# Substitutions in a minibinder against the flagellar chaperone FliS

An arginine stood at the border between the two halves of this site on FliS, the flagellar secretion chaperone of Gammaproteobacteria. To one side lay a hydrophobic patch of leucine, methionine and isoleucine, and to the other lay more arginines and an aspartate.

The target sequence: MNQAALKQYQAVGVQGGVTDASPHQLIGMLLTGALDRIASARGAATRGDVQRKGELLSRSIAIIDNLRASLDREKGGEIAANLSDLYDYMEQRLVEANLSADVEILDEVSALLLQIRAGWESIPAEYRSLQS

The starting minibinder, 94 residues long: MSDFTAEEWKEELKEFEKFLDEKYDKFMKIYKKKKNPSEDLKDVEEDFKEAYKMGKGKIKDIKQGVPVDKEEFLRFRKAIKLLLEAFIDFAEDN

The predicted pose of the binder on its target:
Amino acid sequence: MNQAALKQYQAVGVQGGVTDASPHQLIGMLLTGALDRIASARGAATRGDVQRKGELLSRSIAIIDNLRASLDREKGGEIAANLSDLYDYMEQRLVEANLSADVEILDEVSALLLQIRAGWESIPAEYRSLQS
Amino acid sequence: MSDFTAEEWKEELKEFEKFLDEKYDKFMKIYKKKKNPSEDLKDVEEDFKEAYKMGKGKIKDIKQGVPVDKEEFLRFRKAIKLLLEAFIDFAEDN
């Protein structure tokens, strides 16, 4: 507790240290990357660029699959399993969006990813260290 | 049994570093050609550089003896590859 608080304070002015949130930061960046590709796919769909939409959605699915594979099923228990199922749902919805002109599916998946990212970014820094 | 041998680690780190440097050069060529990058593209450039730095840092850690098993490394490597490719795609499209 006290050491986690001290490391949080030191990380503001230190060259890198024990409070490094690299795993937490990586997950946040993956969530942002998936959101960016879905947004680009939505733009491609609006232009009628079906091939570019498909490419971007396939790459978004790959990012979501990496997020799902990164879950620690043994340590995360039911929470990790539920999040894994949610990622599975999002992948299935993106496959459906690739087969149709329905951009509302893209908006649905983006909304879910935004909620996951908001929850991920709200984790206090002291809990981020304890994940490892 | 499931971990890399010392020689396999050496080759895996060499290939990953080559990938990182190639993607860095590609992104910077695209970015430098932008006359007036948007705020979103500037944010992507910052994220690209951070992902690149995370990748290089992991290589350095492993070379210095920080314990990382094969599955952890492969997952990390995949995540970095996906990120760098996503950011390059964004830069190409914007």

All structures and binding outcomes here were computed predictions, and none was measured experimentally.

At the start, binder helix 3 laid Phe76, Ala79, Leu82 and Leu83 across the hydrophobic patch formed by target Leu26, Met29, Leu30 and Ile63. Binder Asp89 paired with that border arginine, target Arg37, and with target Arg59, while helix 2 contributed Glu50 and Met54. Each candidate was made from, and compared with, the best design so far, called the parent sequence.

1. M54R+A79L was predicted to be harmful. Binder Met54 had rested on target Leu26, and binder Ala79 on Leu26 and Leu30, but the candidate could not be placed reliably. A charge beside this nonpolar surface may have been costly, or the leucine may have fitted poorly.

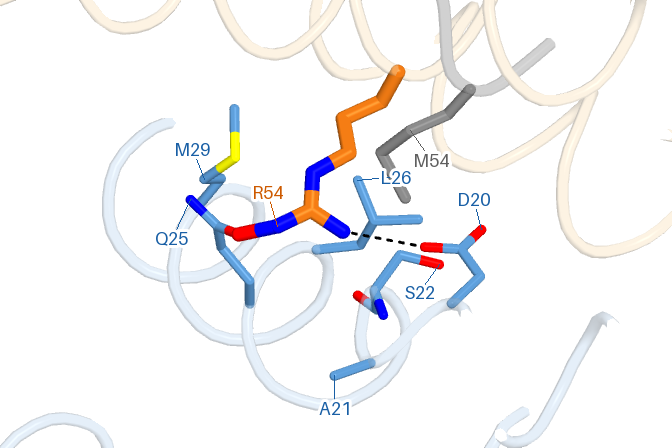
M54R near target Gln25, Leu26 and Met29, with the old side chain in gray, the new one in orange and target residues in blue. Dashes in these pictures mark polar contacts in a single prediction; the discussion ignores those that don't recur across predictions.

2. With E50H+L82W, predicted binding was weaker. In the parent sequence, Glu50 lay against target Gln25 and Met29, and Leu82 against target Ala62, Ile63 and Asn66. No dependable binding mode emerged. Tryptophan was perhaps too bulky for the leucine's place, although the histidine could also have contributed.

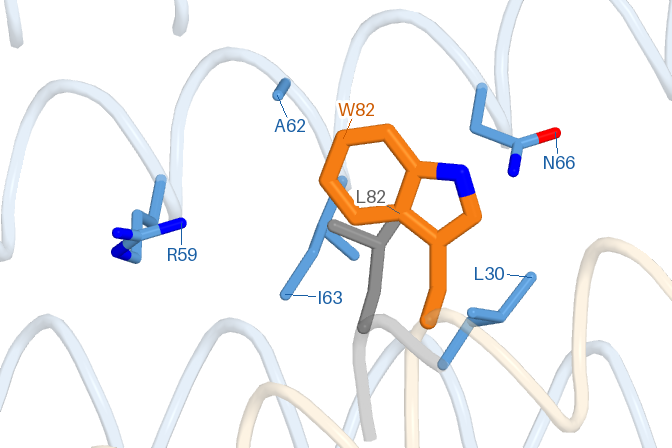
L82W among target Leu30, Ala62, Ile63 and Asn66.

3. The predicted effect of F76D+K78E+L82K was negative. Binder Phe76 had covered target Leu26, while binder Lys78 only grazed target Asn66. The candidate's position was uncertain, but turning both Phe76 and Leu82 into charged residues probably made that face of helix 3 expensive to bury.

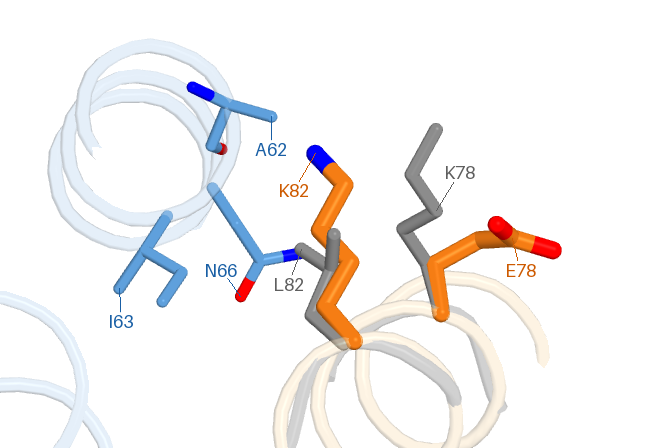
L82K and K78E, overlaid on the parent's pose, beside target Ala62, Ile63 and Asn66.

4. R75K+D89K was predicted to be deleterious. Binder Arg75 had only brushed target Asn66, Ala69 and Ser70, whereas binder Asp89 had formed salt bridges with target Arg37 and Arg59. A lysine facing those arginines seemed the likelier problem, though there was no trustworthy complex to confirm it.

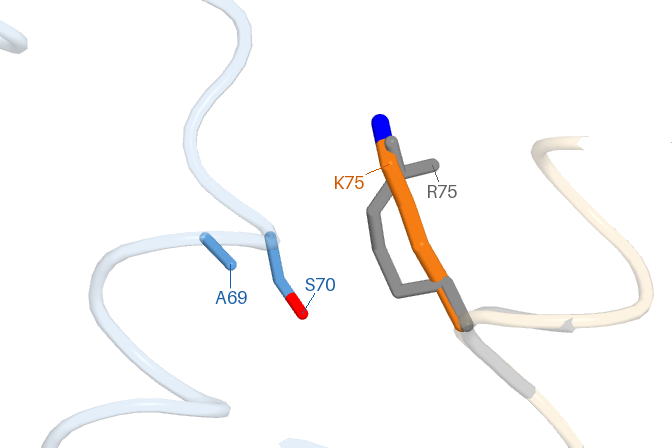
R75K, overlaid on the parent's pose, near target Ala69 and Ser70.

5. For V44R+K60E, predicted binding was much stronger, and this became the parent sequence. On helix 2, Val44 had scarcely reached target Asp36, but Arg44 formed a salt bridge with it and lay along target Thr32. Binder Asp47 also gained contact with target Met29, while binder Asp89 lost its packing against target Arg59. Position 60 made no lasting contact before or after, so the arginine's reach and charge were the more plausible cause.

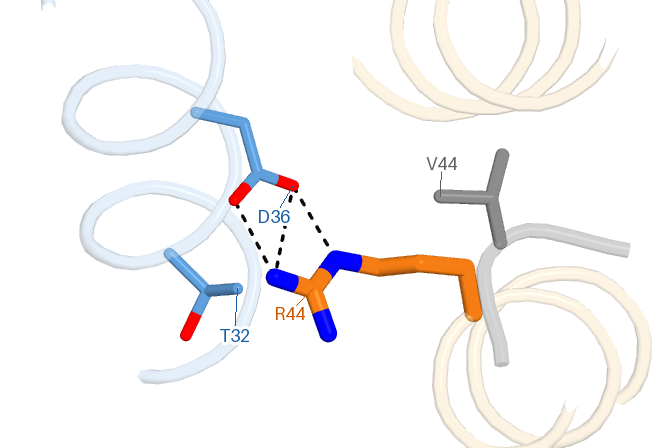
V44R beside target Thr32 and Asp36.

6. M54Y+L82I was predicted to be very harmful. Binder Met54 had nestled among target Ala21, Gln25, Leu26 and Met29, and the candidate found no convincing placement. A rigid ring may not have fitted where flexible methionine did, and isoleucine's branching may have spoiled the fit against target Ala62, Ile63 and Asn66.

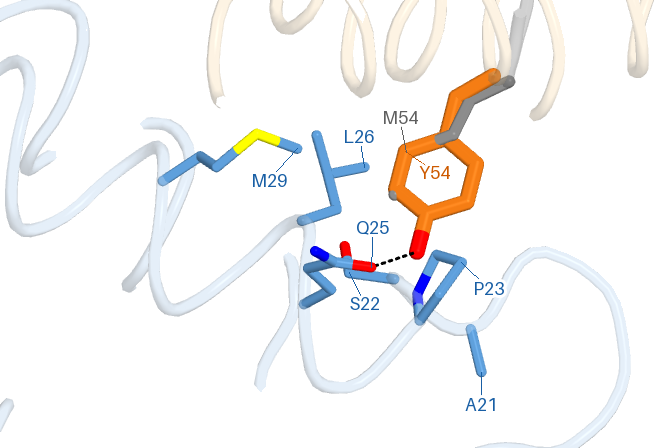
M54Y among target Ala21, Gln25, Leu26 and Met29.

7. E60D+L82F had a strongly negative predicted effect. Binder Phe82 met target Ala62, Ile63 and Asn66, as the leucine had, but the binder shifted on the target. Since position 60 still made no stable contact, the likely reading was that the ring could be accommodated only by displacing the binder.

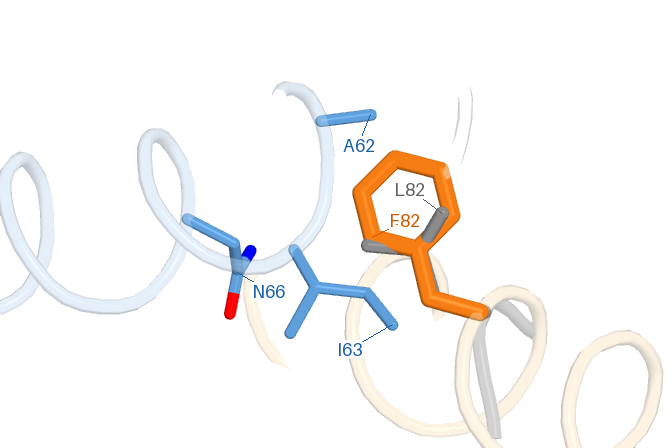
L82F against target Ala62, Ile63 and Asn66.

8. With L83Y+A86I, predicted binding was far weaker. Binder Leu83 had sat on target Met29 and Leu30, and binder Ala86 against target Arg37. Both substitutions added bulk where the helices approached closely, which suggested crowding, but the modelled complex was too uncertain to show it.

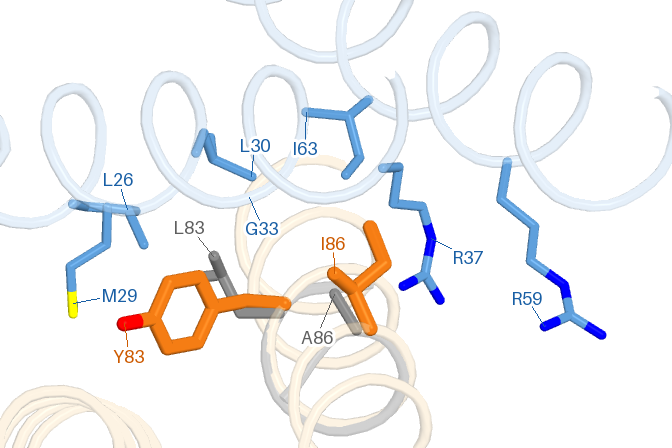
L83Y and A86I, overlaid on the parent's pose, near target Met29, Leu30, Gly33 and Arg37.

9. D47P+K58R+D61A was predicted to be highly deleterious. Binder Pro47 kept only a trace of the aspartate's contact with target Met29, and binder Glu50 lost its packing on target Gln25. Binder Ala61 gave up a light touch on target Val18 and Thr19, while position 58 stayed unengaged. Proline lacks the amide hydrogen that a helix relies on, so it may have distorted helix 2.

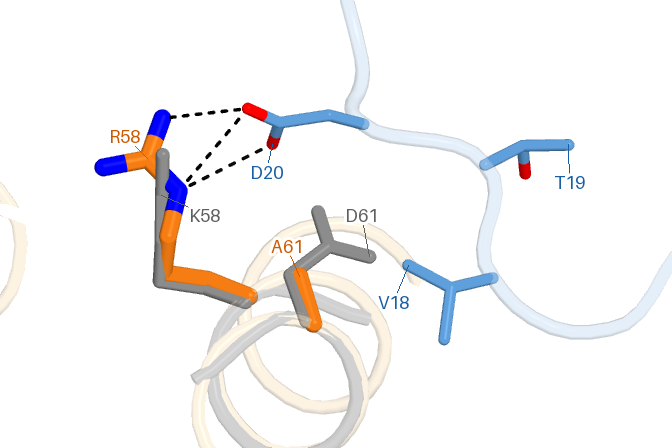
D61A and K58R near target Val18, Thr19 and Asp20.

10. A79I+E85D was predicted to be beneficial and was carried forward. Binder Ile79 lay on target Leu26 and Leu30, as alanine had, and position 85 still only skimmed target Arg37. Binder Leu82 exchanged target Ala62 for Leu30, and binder Glu50 lost its packing on target Gln25. Isoleucine probably covered the hydrophobic patch more fully. Leucine at this position had accompanied a loss in candidate 1, which could have reflected either its shape or its partner, M54R.

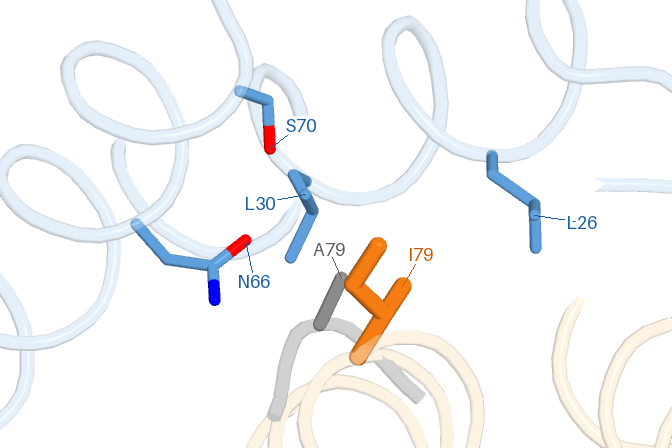
A79I beside target Leu26 and Leu30.

11. E71K+R75K weakened predicted binding. Neither helix 3 position held a persistent contact with the target, before or after, so the contacts did not explain the result.

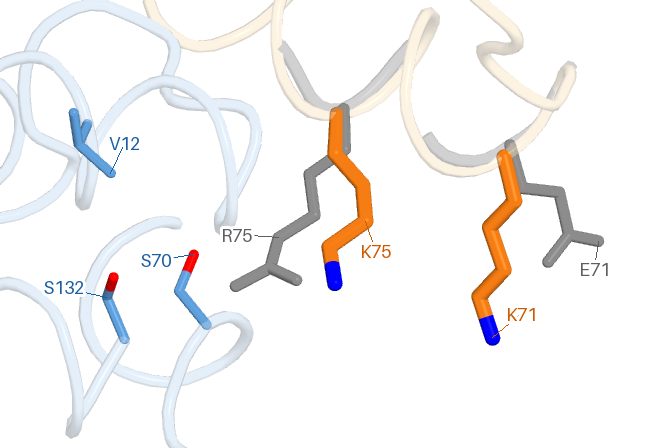
R75K and E71K with target Val12, Ser70 and Ser132.

12. The predicted effect of A6K+E45K+K81E was positive, making this the new parent sequence. The positions lay on helices 1, 2 and 3 respectively, and none engaged the target in either form. Altered surface charge might have helped the binder's fold, but the interface offered no explanation.

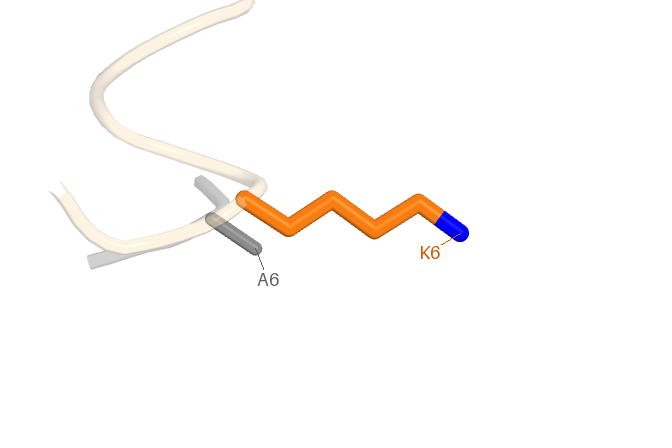
A6K, with no target residue near enough to be drawn.

13. I80R+L82Q left predicted binding much weaker. Binder Ile80 had been at the fringe of target Leu26, and binder Leu82 had fitted against target Leu30, Ile63 and Asn66. The candidate had no well-defined position, plausibly because polar groups had replaced hydrocarbon at or beside the hydrophobic patch.

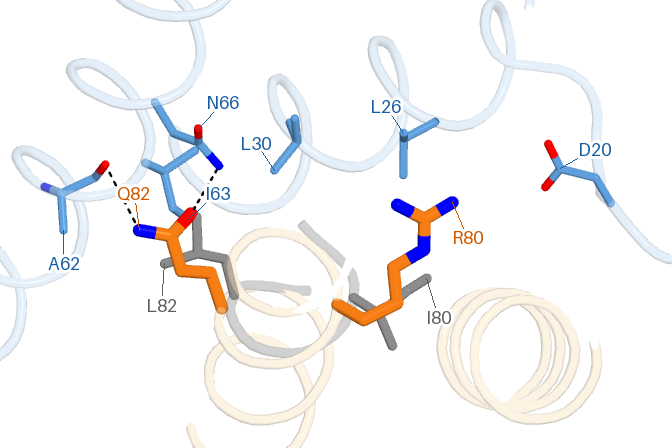
L82Q and I80R near target Leu26, Leu30, Ile63 and Asn66.

14. R44G+K58R+F90R was predicted to be severely harmful. Binder Gly44 lost both the salt bridge to target Asp36 and the contact with Thr32. Binder Arg90 paired with Asp36, where phenylalanine had simply packed, but brought its charge close to target Arg37. Binder Arg58 touched target Val14, as lysine had in the parent sequence. Elsewhere the binder gained contacts with target Ala11, Ala62 and Arg37, but Met54 and Phe76 came off target Leu26, and Leu82 off target Leu30. The new salt bridge apparently could not offset these losses.

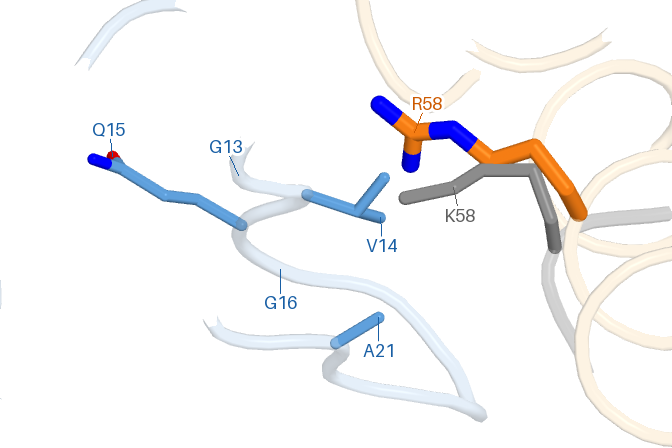
K58R near target Gly13, Val14 and Gln15.

15. K58F+F90K was predicted to be neutral, and the parent sequence was kept. Binder Phe58 retained the contact with target Val14 and added a backbone hydrogen bond to target Thr19, which also bonded to binder Gly57 and Asp61. Binder Lys90 lay against target Asp36 as phenylalanine had, and binder Ala86 reached target Gly33. Either both positions tolerated these substitutions, or a gain at one cancelled a loss at the other.

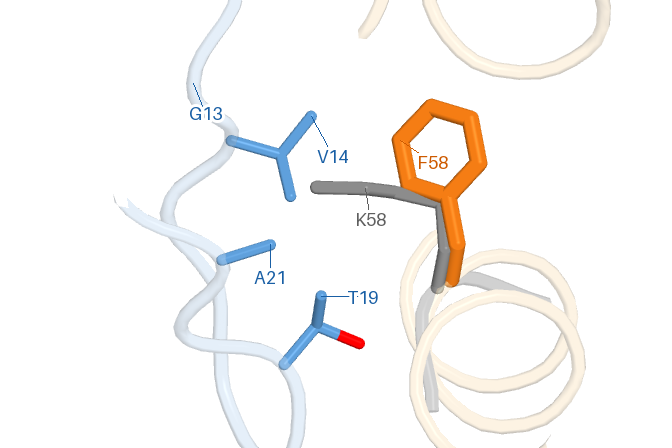
K58F beside target Val14, Thr19 and Ala21.

16. For R44I+D89W, the predicted effect was large and negative. Binder Arg44 had paired with target Asp36, while binder Asp89 had bridged target Arg37, Arg52 and Arg59 and touched Leu56. Neither uncharged replacement could form a salt bridge, which may be why no reliable complex emerged.

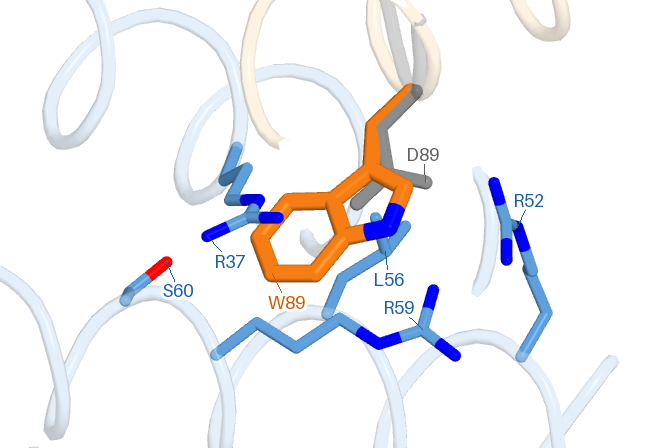
D89W, overlaid on the parent's pose, among target Arg37, Arg52, Leu56 and Arg59.

17. R44F+D85E was predicted to be strongly deleterious, and the binding mode was left unresolved. Binder Asp85 had made a backbone hydrogen bond to target Arg37, as glutamate had in the starting design. Losing the charge pair between binder Arg44 and target Asp36 was therefore the more probable cause, though it was not tested alone.

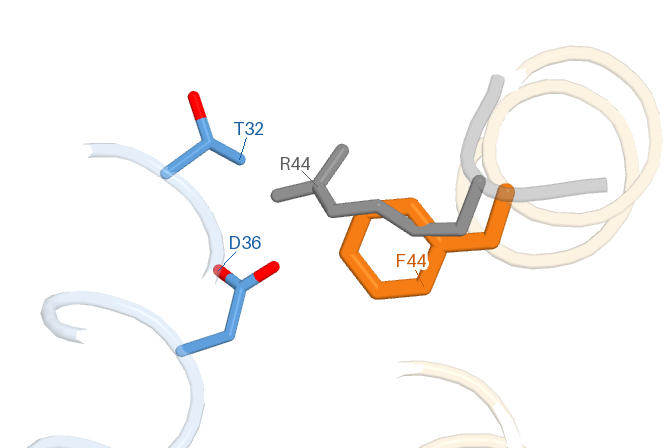
R44F beside target Thr32 and Asp36.

The best design overall was candidate 12, which carried A6K+V44R+E45K+K60E+A79I+K81E+E85D. Its predicted binding was much stronger than that of the starting design, and its interface was modelled with confidence.

Its sequence: MSDFTKEEWKEELKEFEKFLDEKYDKFMKIYKKKKNPSEDLKDRKEDFKEAYKMGKGKIEDIKQGVPVDKEEFLRFRKIIELLLDAFIDFAEDN

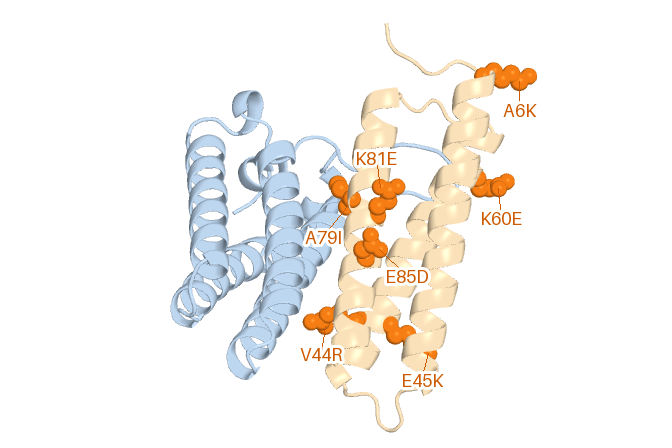
The final complex, with the target in pale blue, the binder in pale orange and side chains that differ from the start as orange spheres.

The predictions favored a closely fitted hydrophobic centre, with binder Met54, Phe76, Ile79, Leu82, Leu83 and Phe87 covering target Leu26, Met29, Leu30 and Ile63. Position 79 had room for isoleucine. Position 82 appeared to want leucine, since every candidate that replaced it lost ground, although each also carried another substitution.

Around that centre, they favored complementary charges: arginine at binder position 44 for target Asp36, aspartate at 89 among target Arg37, Arg52 and Arg59, and acidic side chains at 92 and 93 for target Arg52. Binder positions 58 and 90 seemed more permissive. With the caution that substitutions always came in groups, the predictions argued against polar residues or new aromatic bulk in the hydrophobic centre, proline within helix 2, and removing or reversing the charges at binder positions 44 and 89.